Redesigning a Minibinder Against a Bacterial Cupin Protein, One Step at a Time

The target is a cupin type-2 domain-containing protein from Bacteria.

Target sequence: MTSEQLRVKRWMWDKTLSENAIMRHMEMEGLETHRWKNEPGAKYPAHAHDFEKVILVMRGSITLRIPETGEQVSLNPGDKLELPAGIMHEAVVGPMGVVCLEGHRKSSA

Starting binder sequence: QSSSEIMRDYRSLVRRDPYRAFRTYKRWYRRLKAALRAEGASEGEEEPGLLDFLELVAEAEAKIKAEEEANAQ

Predicted structure:
Amino acid sequence: MTSEQLRVKRWMWDKTLSENAIMRHMEMEGLETHRWKNEPGAKYPAHAHDFEKVILVMRGSITLRIPETGEQVSLNPGDKLELPAGIMHEAVVGPMGVVCLEGHRKSSA
Amino acid sequence: QSSSEIMRDYRSLVRRDPYRAFRTYKRWYRRLKAALRAEGASEGEEEPGLLDFLELVAEAEAKIKAEEEANAQ
């Protein structure tokens, strides 16, 4: 049985999508969103949050890893990754850099 | 109302009154999502249609910005 910790959905869009449209989609789905980018080879050290994180790749690539298991996934433009709350993860930016939209889903009150 | 009719109606609104289209898009989004699910979309399968819709919202926003720039001159 595969891990239920990483949920990857591949979007079918090969075209450049409007950043605003994607951010609005994330907001309509209950996500607080922001945009970020990183240079080739940039690393985000392992950390966890108590909220669900959604990462969408707009340009370039990024690889996320779960240090505890060694599981990793590489995200390319149009890929969406959903990380459950509490999952330790780290990331390494691909050789062409990356532009991402990141969303956080707050727990229901 | 079908998802195709919702898209057509919203596209028309963007052309005729982009300010109203932009002001009301969240309501249109929810209507479209419900219609897509009623037409058989599983969770997540409605995303392509919702993103197509939100590109129309971006078009409305662009029309508003262009109109504001023209009026500022």
């Amino acid at each position: 049985m595969t891990s239920e910790q990483l949920r990857v959905k591949r979007w079918m869009w090969d075209k450049t999508l409007s950043e605003n449209a994607i951010m609005r989609h994330m907001e309509m789905e209950g996500l607080e969103t922001h945009r970020w980018k990183n240079e080739p080879g940039a690393k985000y050290p392992a950390h966890a949050h108590d909220f669900e994180k959604v990462i969408l790749v707009m340009r370039g690539s990024i690889t996320l890893r779960i240090p505890e298991t060694g599981e990793q996934v590489s995200l390319n433009p149009g890929d969406k990754l959903e990380l459950p709350a509490g999952i330790m993860h780290e990331a390494v930016v691909g050789p062409m850099g990356v532009v991402c939209l990141e969303g956080h889903r707050k727990s229901s009150a | 109302q079908s998802s195709s009719e919702i898209m057509r109606d919203y596209r028309s609104l963007v052309r005729r009154d982009p300010y109203r289209a932009f002001r009301t898009y969240k309501r249109w989004y929810r209507r479209l999502k419900a219609a897509l699910r009623a037409e058989g979309a599983s969770e997540g399968e409605e995303e392509p249609g919702l993103l197509d819709f939100l590109e129309l919202v971006a078009e409305a926003e662009a029309k508003i910005k262009a109109e504001e720039e023209a009026n500022a001159q």

Everything said here about structure and binding comes from computer prediction, not from measurement.

Step 1 combined three mutations: phenylalanine 22 to valine and tyrosine 25 to glutamine, both on the binder's helix 2, and leucine 54 to tyrosine on helix 3. In the starting design, Phe22 only grazed the target's Arg24, Tyr25 lay against Arg24, and Leu54 was buried against the target's Ala21, Arg24 and His25. Together the mutations were likely, relative to the starting design, strongly detrimental to binding in the prediction. The model could no longer settle the binder on the target. Polar glutamine and bulky tyrosine may both have suited their places poorly, but the step cannot say which mutation mattered. The starting design remained the current lead.

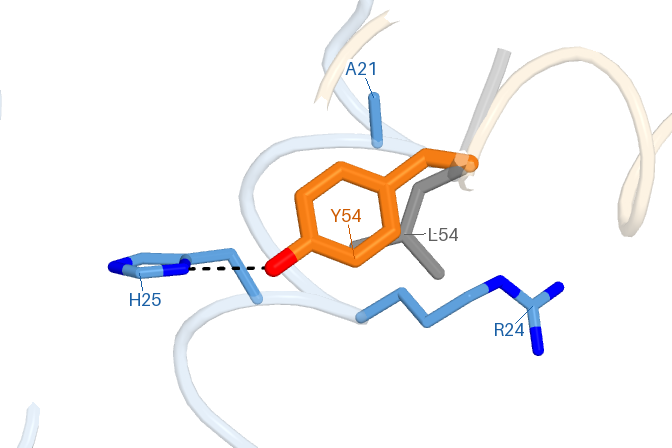
Close-up of leucine 54 to tyrosine, with the old side chain in gray, the new one in orange and the target's Ala21, Arg24 and His25 in blue. Throughout, dashed lines are the polar contacts of just the one model drawn; the text follows the consensus of the predictions, so the two can differ.

Step 2 made one mutation, leucine 51 to isoleucine, on helix 3. Leu51 sat against the target's Trp13, Ile22 and His25. When isoleucine went into the binder, predicted affinity for the target fell by a large margin, and no reliable placement was left to inspect. Both side chains are greasy and equal in size, so the likely culprit is the different branching. The lead was unchanged.

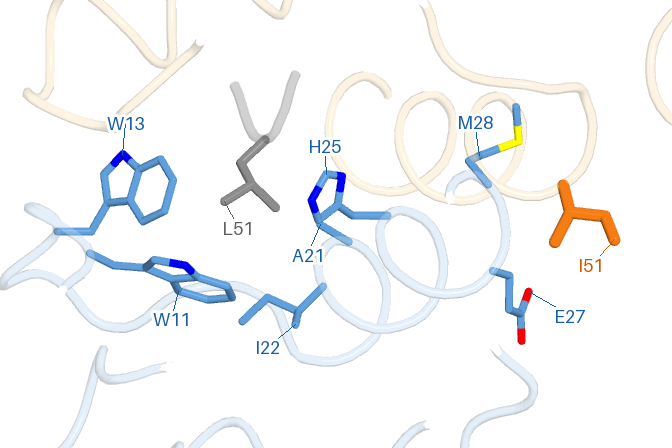
Close-up of leucine 51 to isoleucine, laid onto the earlier design's pose, with the target's Trp11, Trp13, Ala21, Ile22, His25, Glu27 and Met28.

Step 3 changed tyrosine 29 to phenylalanine on helix 2, which removes a single hydroxyl group. Tyr29 hydrogen-bonded to the target's His25 and Glu29 and rested on Met28. Set against the current lead, the mutant was predicted to be much worse, again without a dependable pose. Phenylalanine keeps the aromatic ring but cannot make those side-chain hydrogen bonds, which probably explains the loss. The lead stayed as it was.

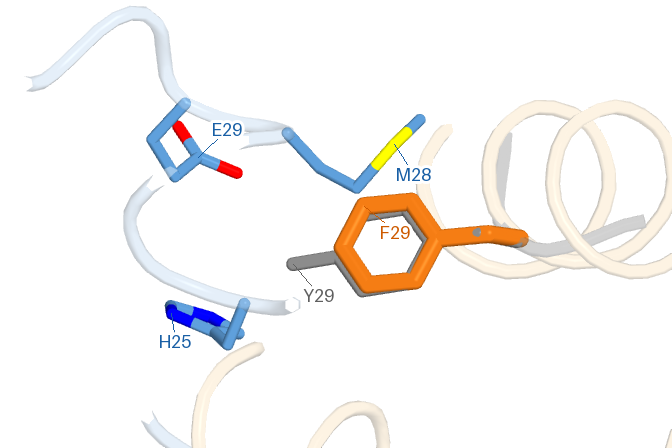
Close-up of tyrosine 29 to phenylalanine, with the target's His25, Met28 and Glu29.

Step 4 paired leucine 50 to arginine with leucine 51 to asparagine, neighbors on helix 3. Leu50 made only slight contact with the target's His25 and Glu29, while Leu51 was packed against Trp13, Ile22 and His25. The pair was likely, relative to the current lead, highly detrimental to binding by the model's reckoning, and the pose was lost. Putting a charged and a polar side chain where two greasy ones had been is a plausible cause, though the two effects cannot be separated. The pair was not kept.

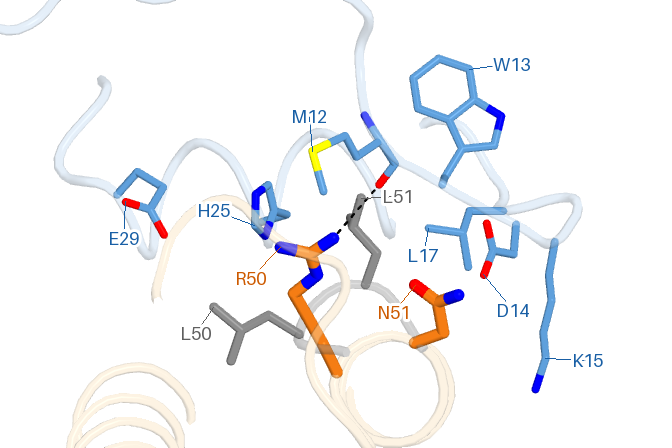
Close-up of leucine 51 to asparagine and leucine 50 to arginine, with the target's Met12, Trp13, Asp14, Lys15, Leu17, His25 and Glu29.

Step 5 tested leucine 50 to isoleucine alone. As before, Leu50 made only light contact with the target's His25 and Glu29. When isoleucine took its place, predicted affinity for the target fell, though less drastically than in the earlier steps. The model gave no trustworthy pose. So few contacts were at stake that they do not explain the drop. The lead kept its leucine.

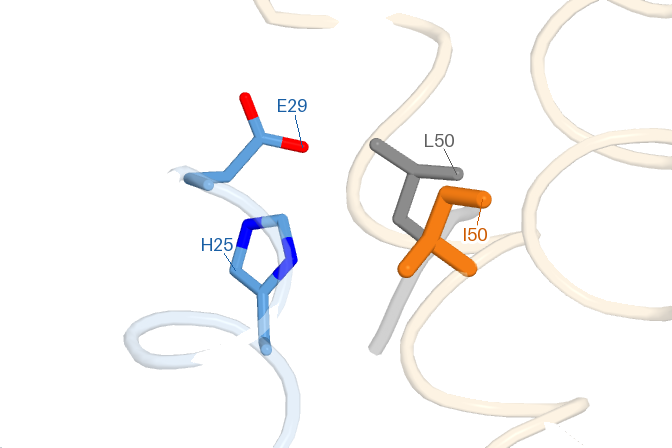
Close-up of leucine 50 to isoleucine, with the target's His25 and Glu29.

Step 6 joined serine 4 to alanine, on helix 1, with tyrosine 25 to tryptophan, on helix 2. Ser4 had no steady contact with the target, and Tyr25 lay against Arg24. Set against the current lead, the double mutant was predicted to be about equivalent. Trp25 still covered the target's Arg24 and now reached Met28 too, while Ala4 touched nothing. One large aromatic side chain had replaced another, which may be why little changed. The lead was retained.

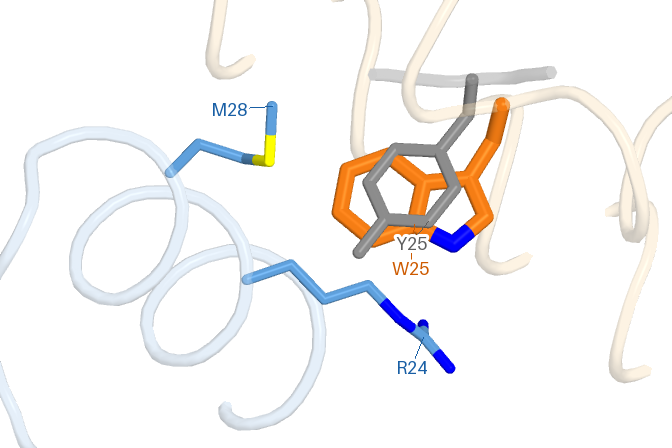
Close-up of tyrosine 25 to tryptophan, with the target's Arg24 and Met28.

Step 7 brought glutamate 55 to tyrosine together with alanine 58 to aspartate, both on helix 3. Glu55 hydrogen-bonded to the backbone of the target's Ser18, and Ala58 had no steady contact. The pair was likely, relative to the current lead, beneficial for binding, according to the prediction. Tyr55 now lay against the target's Lys15, Ser18 and Ala21 and hydrogen-bonded to the backbone of Thr16 and Ser18. Asp58 hydrogen-bonded to Ser18 and formed a salt bridge with Arg24. Elsewhere, Tyr29 and Glu47 gave up hydrogen bonds to His25, though Tyr29 now packed against it. Added aromatic surface and a well-placed negative charge may both have helped, but this step does not divide the credit. Both mutations were carried forward in a new lead.

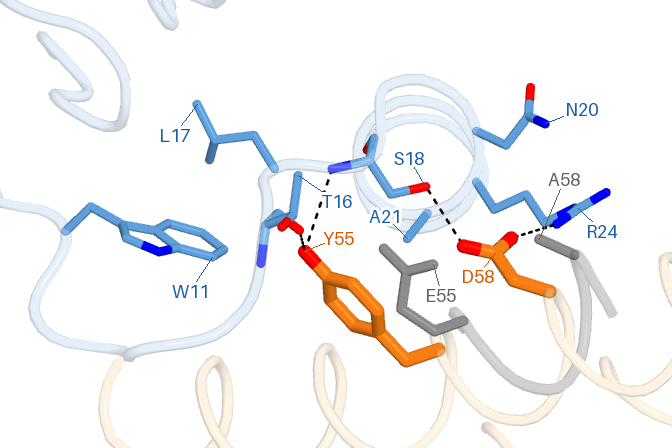
Close-up of glutamate 55 to tyrosine and alanine 58 to aspartate, with the target's Trp11, Thr16, Leu17, Ser18, Asn20, Ala21 and Arg24.

Step 8 returned to helix 2 with tyrosine 29 to lysine and lysine 33 to methionine. Tyr29 rested on the target's His25 and Met28 and hydrogen-bonded to Glu29, while Lys33 formed a salt bridge with the same Glu29. When both mutations went into the binder, predicted affinity for the target fell steeply, and the pose could not be trusted. The pair removed an aromatic ring and a salt-bridging charge, and either loss could be to blame. The lead from step 7 stood.

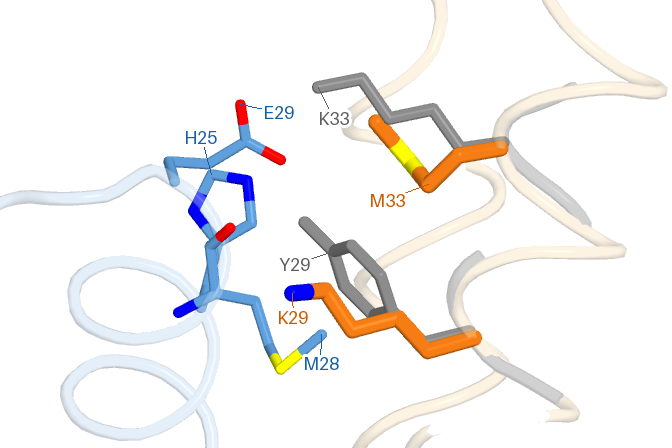
Close-up of tyrosine 29 to lysine and lysine 33 to methionine, laid onto the earlier design's pose, with the target's His25, Met28 and Glu29.

Step 9 replaced proline 48 with glutamate on helix 3. Pro48 leaned on the target's Trp13. Set against the current lead, the mutant was predicted to be better. Glu48 leaned on the same Trp13, so the contacts do not explain the gain. Glutamate 48 joined the lead.

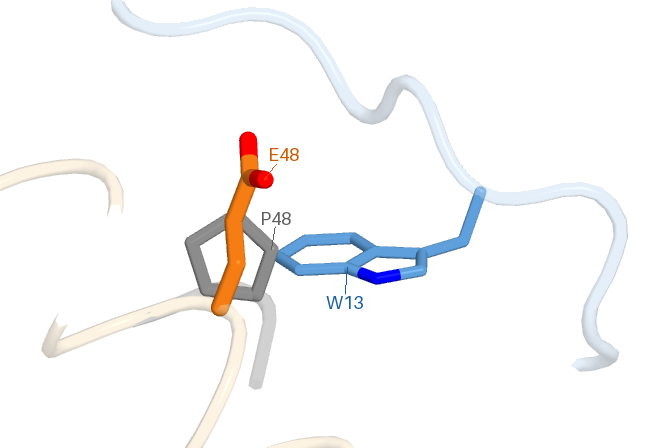
Close-up of proline 48 to glutamate, with the target's Trp13.

Step 10 took tyrosine 55 back to glutamate while leaving aspartate 58 in place. Tyr55 was packed against the target's Lys15, Ser18 and Ala21 and hydrogen-bonded to the backbone of Thr16 and Ser18. The reversal was likely, relative to the current lead, detrimental to binding in the model. Glu55 kept the hydrogen bond to the backbone of Ser18 and touched Leu17, but the rest was gone. The smaller, non-aromatic side chain probably covers this loop less well. Tyrosine stayed in the lead.

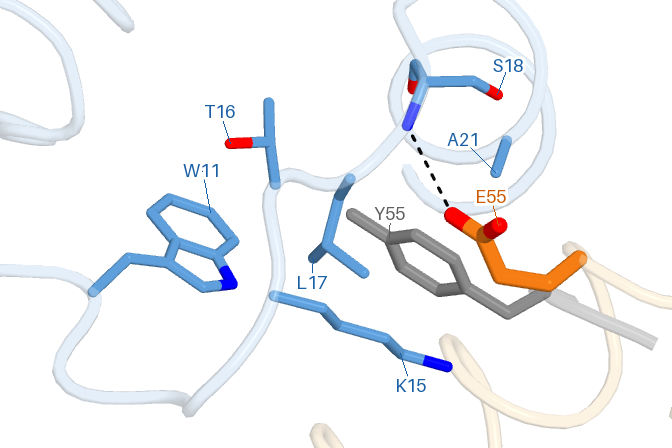
Close-up of tyrosine 55 to glutamate, with the target's Trp11, Lys15, Thr16, Leu17, Ser18 and Ala21.

Step 11 changed glutamate 48 to methionine. Glu48 rested on the target's Trp13. When methionine went into the binder, predicted affinity for the target held about level. Met48 also rested on Trp13, although the salt bridge between the binder's Asp52 and the target's Lys15 disappeared. Since an uncharged side chain did about as well, glutamate's charge is probably not essential here. The lead kept glutamate.

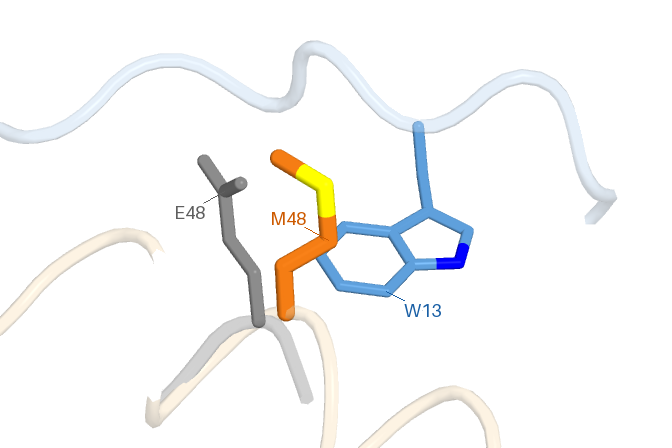
Close-up of glutamate 48 to methionine, with the target's Trp13.

Step 12 combined tyrosine 25 to leucine on helix 2 with aspartate 52 to leucine and leucine 54 to phenylalanine on helix 3. Tyr25 covered the target's Arg24, Asp52 formed a salt bridge with Lys15, and Leu54 was set against Ala21, Arg24 and His25. Set against the current lead, the triple mutant was predicted to be far worse. Leu25 merely grazed Met28, and Leu52 touched Lys15 without a charge to pair with it. Phe54 held its old contacts and added Met28, while Tyr29 lost its packing on His25. The missing salt bridge and aromatic ring are reasonable suspects, but the three mutations cannot be untangled. None was kept.

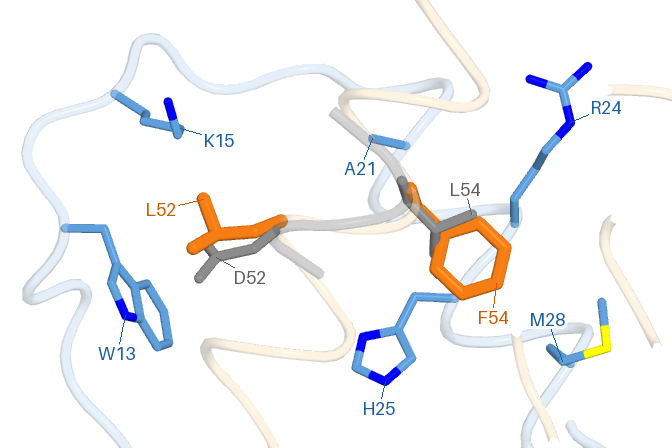
Close-up of leucine 54 to phenylalanine and aspartate 52 to leucine, with the target's Trp13, Lys15, Ala21, Arg24, His25 and Met28.

Step 13 changed tyrosine 29 to leucine. Tyr29 packed against the target's His25 and Met28 and hydrogen-bonded to Glu29. The mutation was likely, relative to the current lead, severely detrimental to binding, as computed. Leu29 kept only Met28. Nearby, Lys26 and Arg30 came away from Met28, and Lys33 lost its salt bridge with Glu29. Leucine has neither an aromatic ring nor a hydroxyl, which fits the loss. Tyrosine remained in the lead.

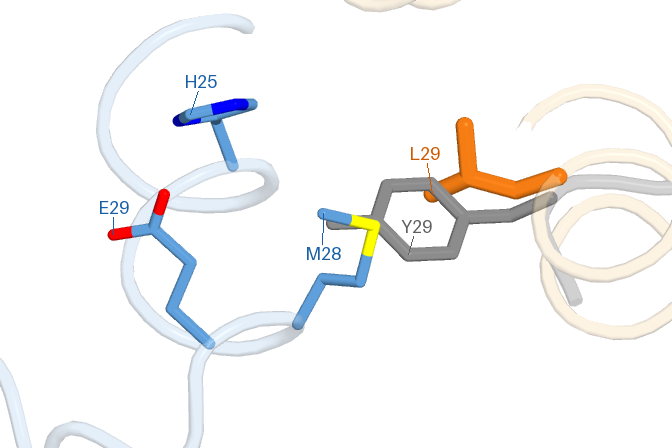
Close-up of tyrosine 29 to leucine, with the target's His25, Met28 and Glu29.

Step 14 grouped serine 12 to arginine on helix 1 with glycine 44 to aspartate and phenylalanine 53 to leucine on helix 3. Gly44 skimmed the target's Lys9, while Ser12 and Phe53 had no steady contact. When all three went into the binder, predicted affinity for the target rose. Asp44 formed a salt bridge with Lys9 and lay against Met12 and Trp13. Arg12 and Leu53 still touched nothing steadily. The new pairing of opposite charges is the most visible candidate for the gain, but the mutations were not tested apart. All three entered the new lead.

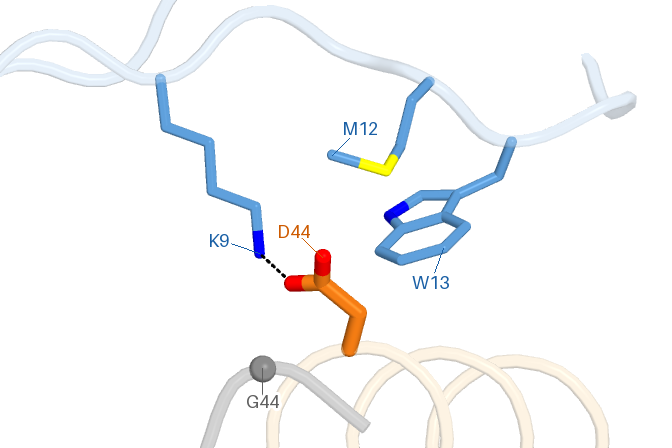
Close-up of glycine 44 to aspartate, with the target's Lys9, Met12 and Trp13.

Step 15 tried tyrosine 55 to glutamate again, now in the updated lead. Tyr55 packed against the target's Lys15, Thr16, Ser18 and Ala21 and hydrogen-bonded to the backbone of Thr16 and Ser18. Set against the current lead, the mutant was predicted to be worse. Glu55 only brushed those four residues, and its hydrogen bonds were gone. As in step 10, losing the large aromatic side chain is the likely reason. The lead did not change.

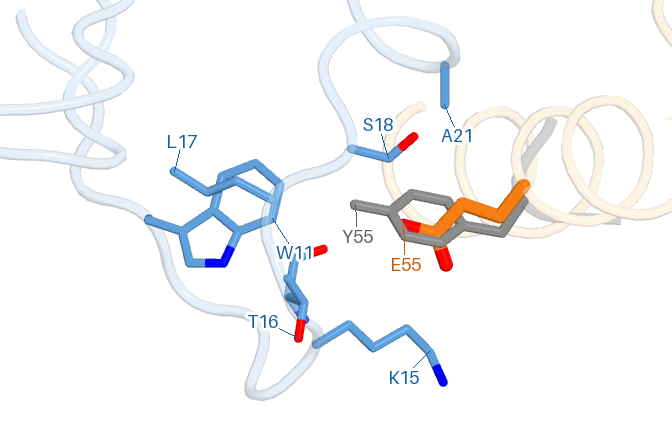
Close-up of tyrosine 55 to glutamate in the updated lead, with the target's Trp11, Lys15, Thr16, Leu17, Ser18 and Ala21.

Step 16 put proline back at position 48 in place of glutamate, which rested on the target's Trp13. The mutation was likely, relative to the current lead, detrimental to binding by prediction. Pro48 still met Trp13, but Asp44 lost its contact with Met12, and Asp52 lost its salt bridge with Lys15. Proline is often awkward within a helix, which may have disturbed these neighbors. Glutamate was kept.

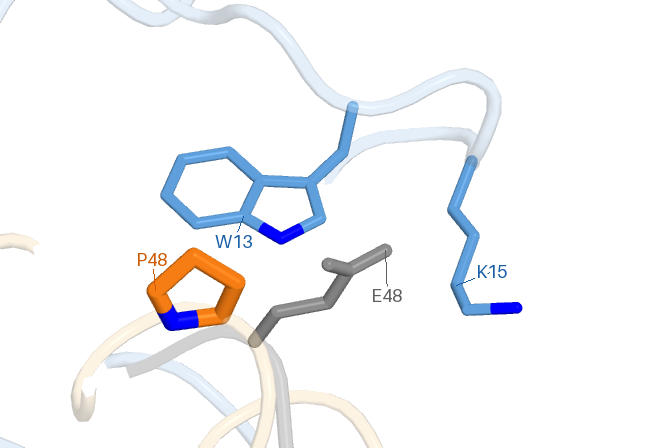
Close-up of glutamate 48 to proline, with the target's Trp13 and Lys15.

Step 17 paired leucine 54 to valine with aspartate 58 to tyrosine on helix 3. Leu54 was buried against the target's Ala21, Arg24 and His25, and Asp58 hydrogen-bonded to Ser18 and salt-bridged to Arg24. When the pair went into the binder, predicted affinity for the target fell. Val54 kept all its contacts, but Tyr58 touched only Asn20. Tyr25 and Tyr29 gained some contacts, which did not make up the difference. Losing the negative charge beside Arg24 is the likelier cause, though valine's smaller size may have contributed. The lead held.

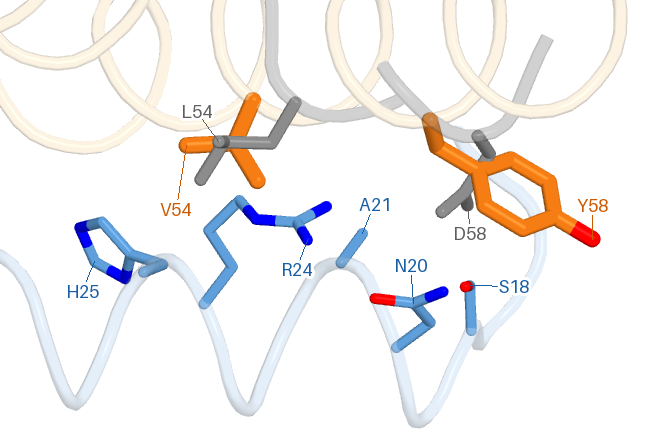
Close-up of leucine 54 to valine and aspartate 58 to tyrosine, with the target's Ser18, Asn20, Ala21, Arg24 and His25.

Step 18 joined tyrosine 55 to tryptophan with valine 57 to leucine on helix 3. Tyr55 packed against the target's Lys15, Thr16, Ser18 and Ala21 and hydrogen-bonded to the backbone of Thr16 and Ser18, while Val57 lay against Arg24. Set against the current lead, the double mutant was predicted to be worse. Trp55 touched more residues, adding Trp11 and Leu17, but lost the hydrogen bond to Ser18. Leu57 stayed on Arg24, yet Asp58 lost its salt bridge there. The larger side chains may have crowded out these polar contacts. Neither mutation was kept.

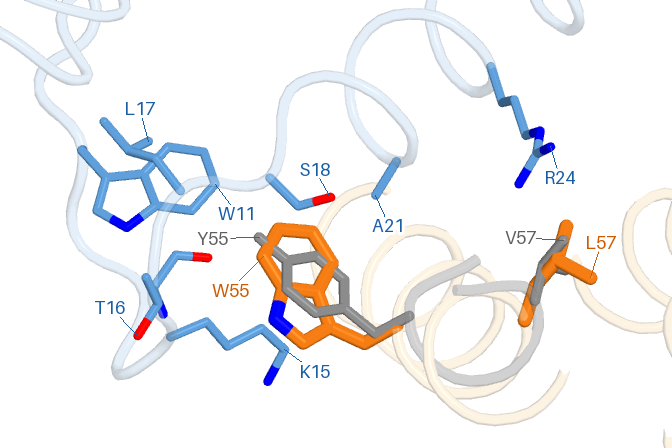
Close-up of tyrosine 55 to tryptophan and valine 57 to leucine, with the target's Trp11, Lys15, Thr16, Leu17, Ser18, Ala21 and Arg24.

The best design overall was therefore the lead from step 14, predicted to bind far better than the starting design. It carries arginine 12, aspartate 44, glutamate 48, leucine 53, tyrosine 55 and aspartate 58.

Final binder sequence: QSSSEIMRDYRRLVRRDPYRAFRTYKRWYRRLKAALRAEGASEDEEEEGLLDLLYLVDEAEAKIKAEEEANAQ

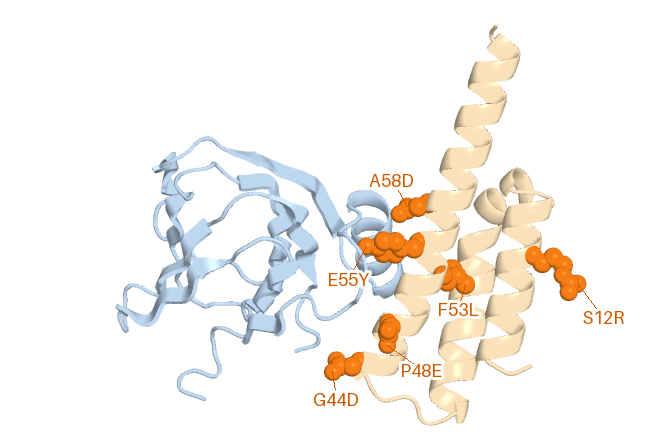
The whole final complex, with the target in pale blue, the binder in pale orange and the side chains that differ from the start shown as orange spheres.

What does this target want from a binder? The predictions favor two helices working together. On helix 2, position 29 calls for tyrosine, with both its ring and its hydroxyl: phenylalanine and leucine each failed badly alone. Position 25 seems to accept a large aromatic side chain, and lysine 33 offers a positive charge to the target's Glu29, though it was never tested alone.

On helix 3, leucine is favored at positions 50 and 51, where even isoleucine was predicted to do worse. Leucine also looks sound at 54, but its replacements always came with other mutations. Position 55 has the clearest preference among the changed sites: tyrosine beat glutamate twice when tested alone, and tryptophan did not improve on it in company with another change. Position 48 tolerates glutamate or methionine, but proline is best avoided. Aspartates at 44, 52 and 58 suit the target's Lys9, Lys15 and Arg24, although their separate worth remains unproven. The predictions advise against trimming the greasy core, removing tyrosine 29's hydroxyl, or giving up negative charges that face the target's positive ones.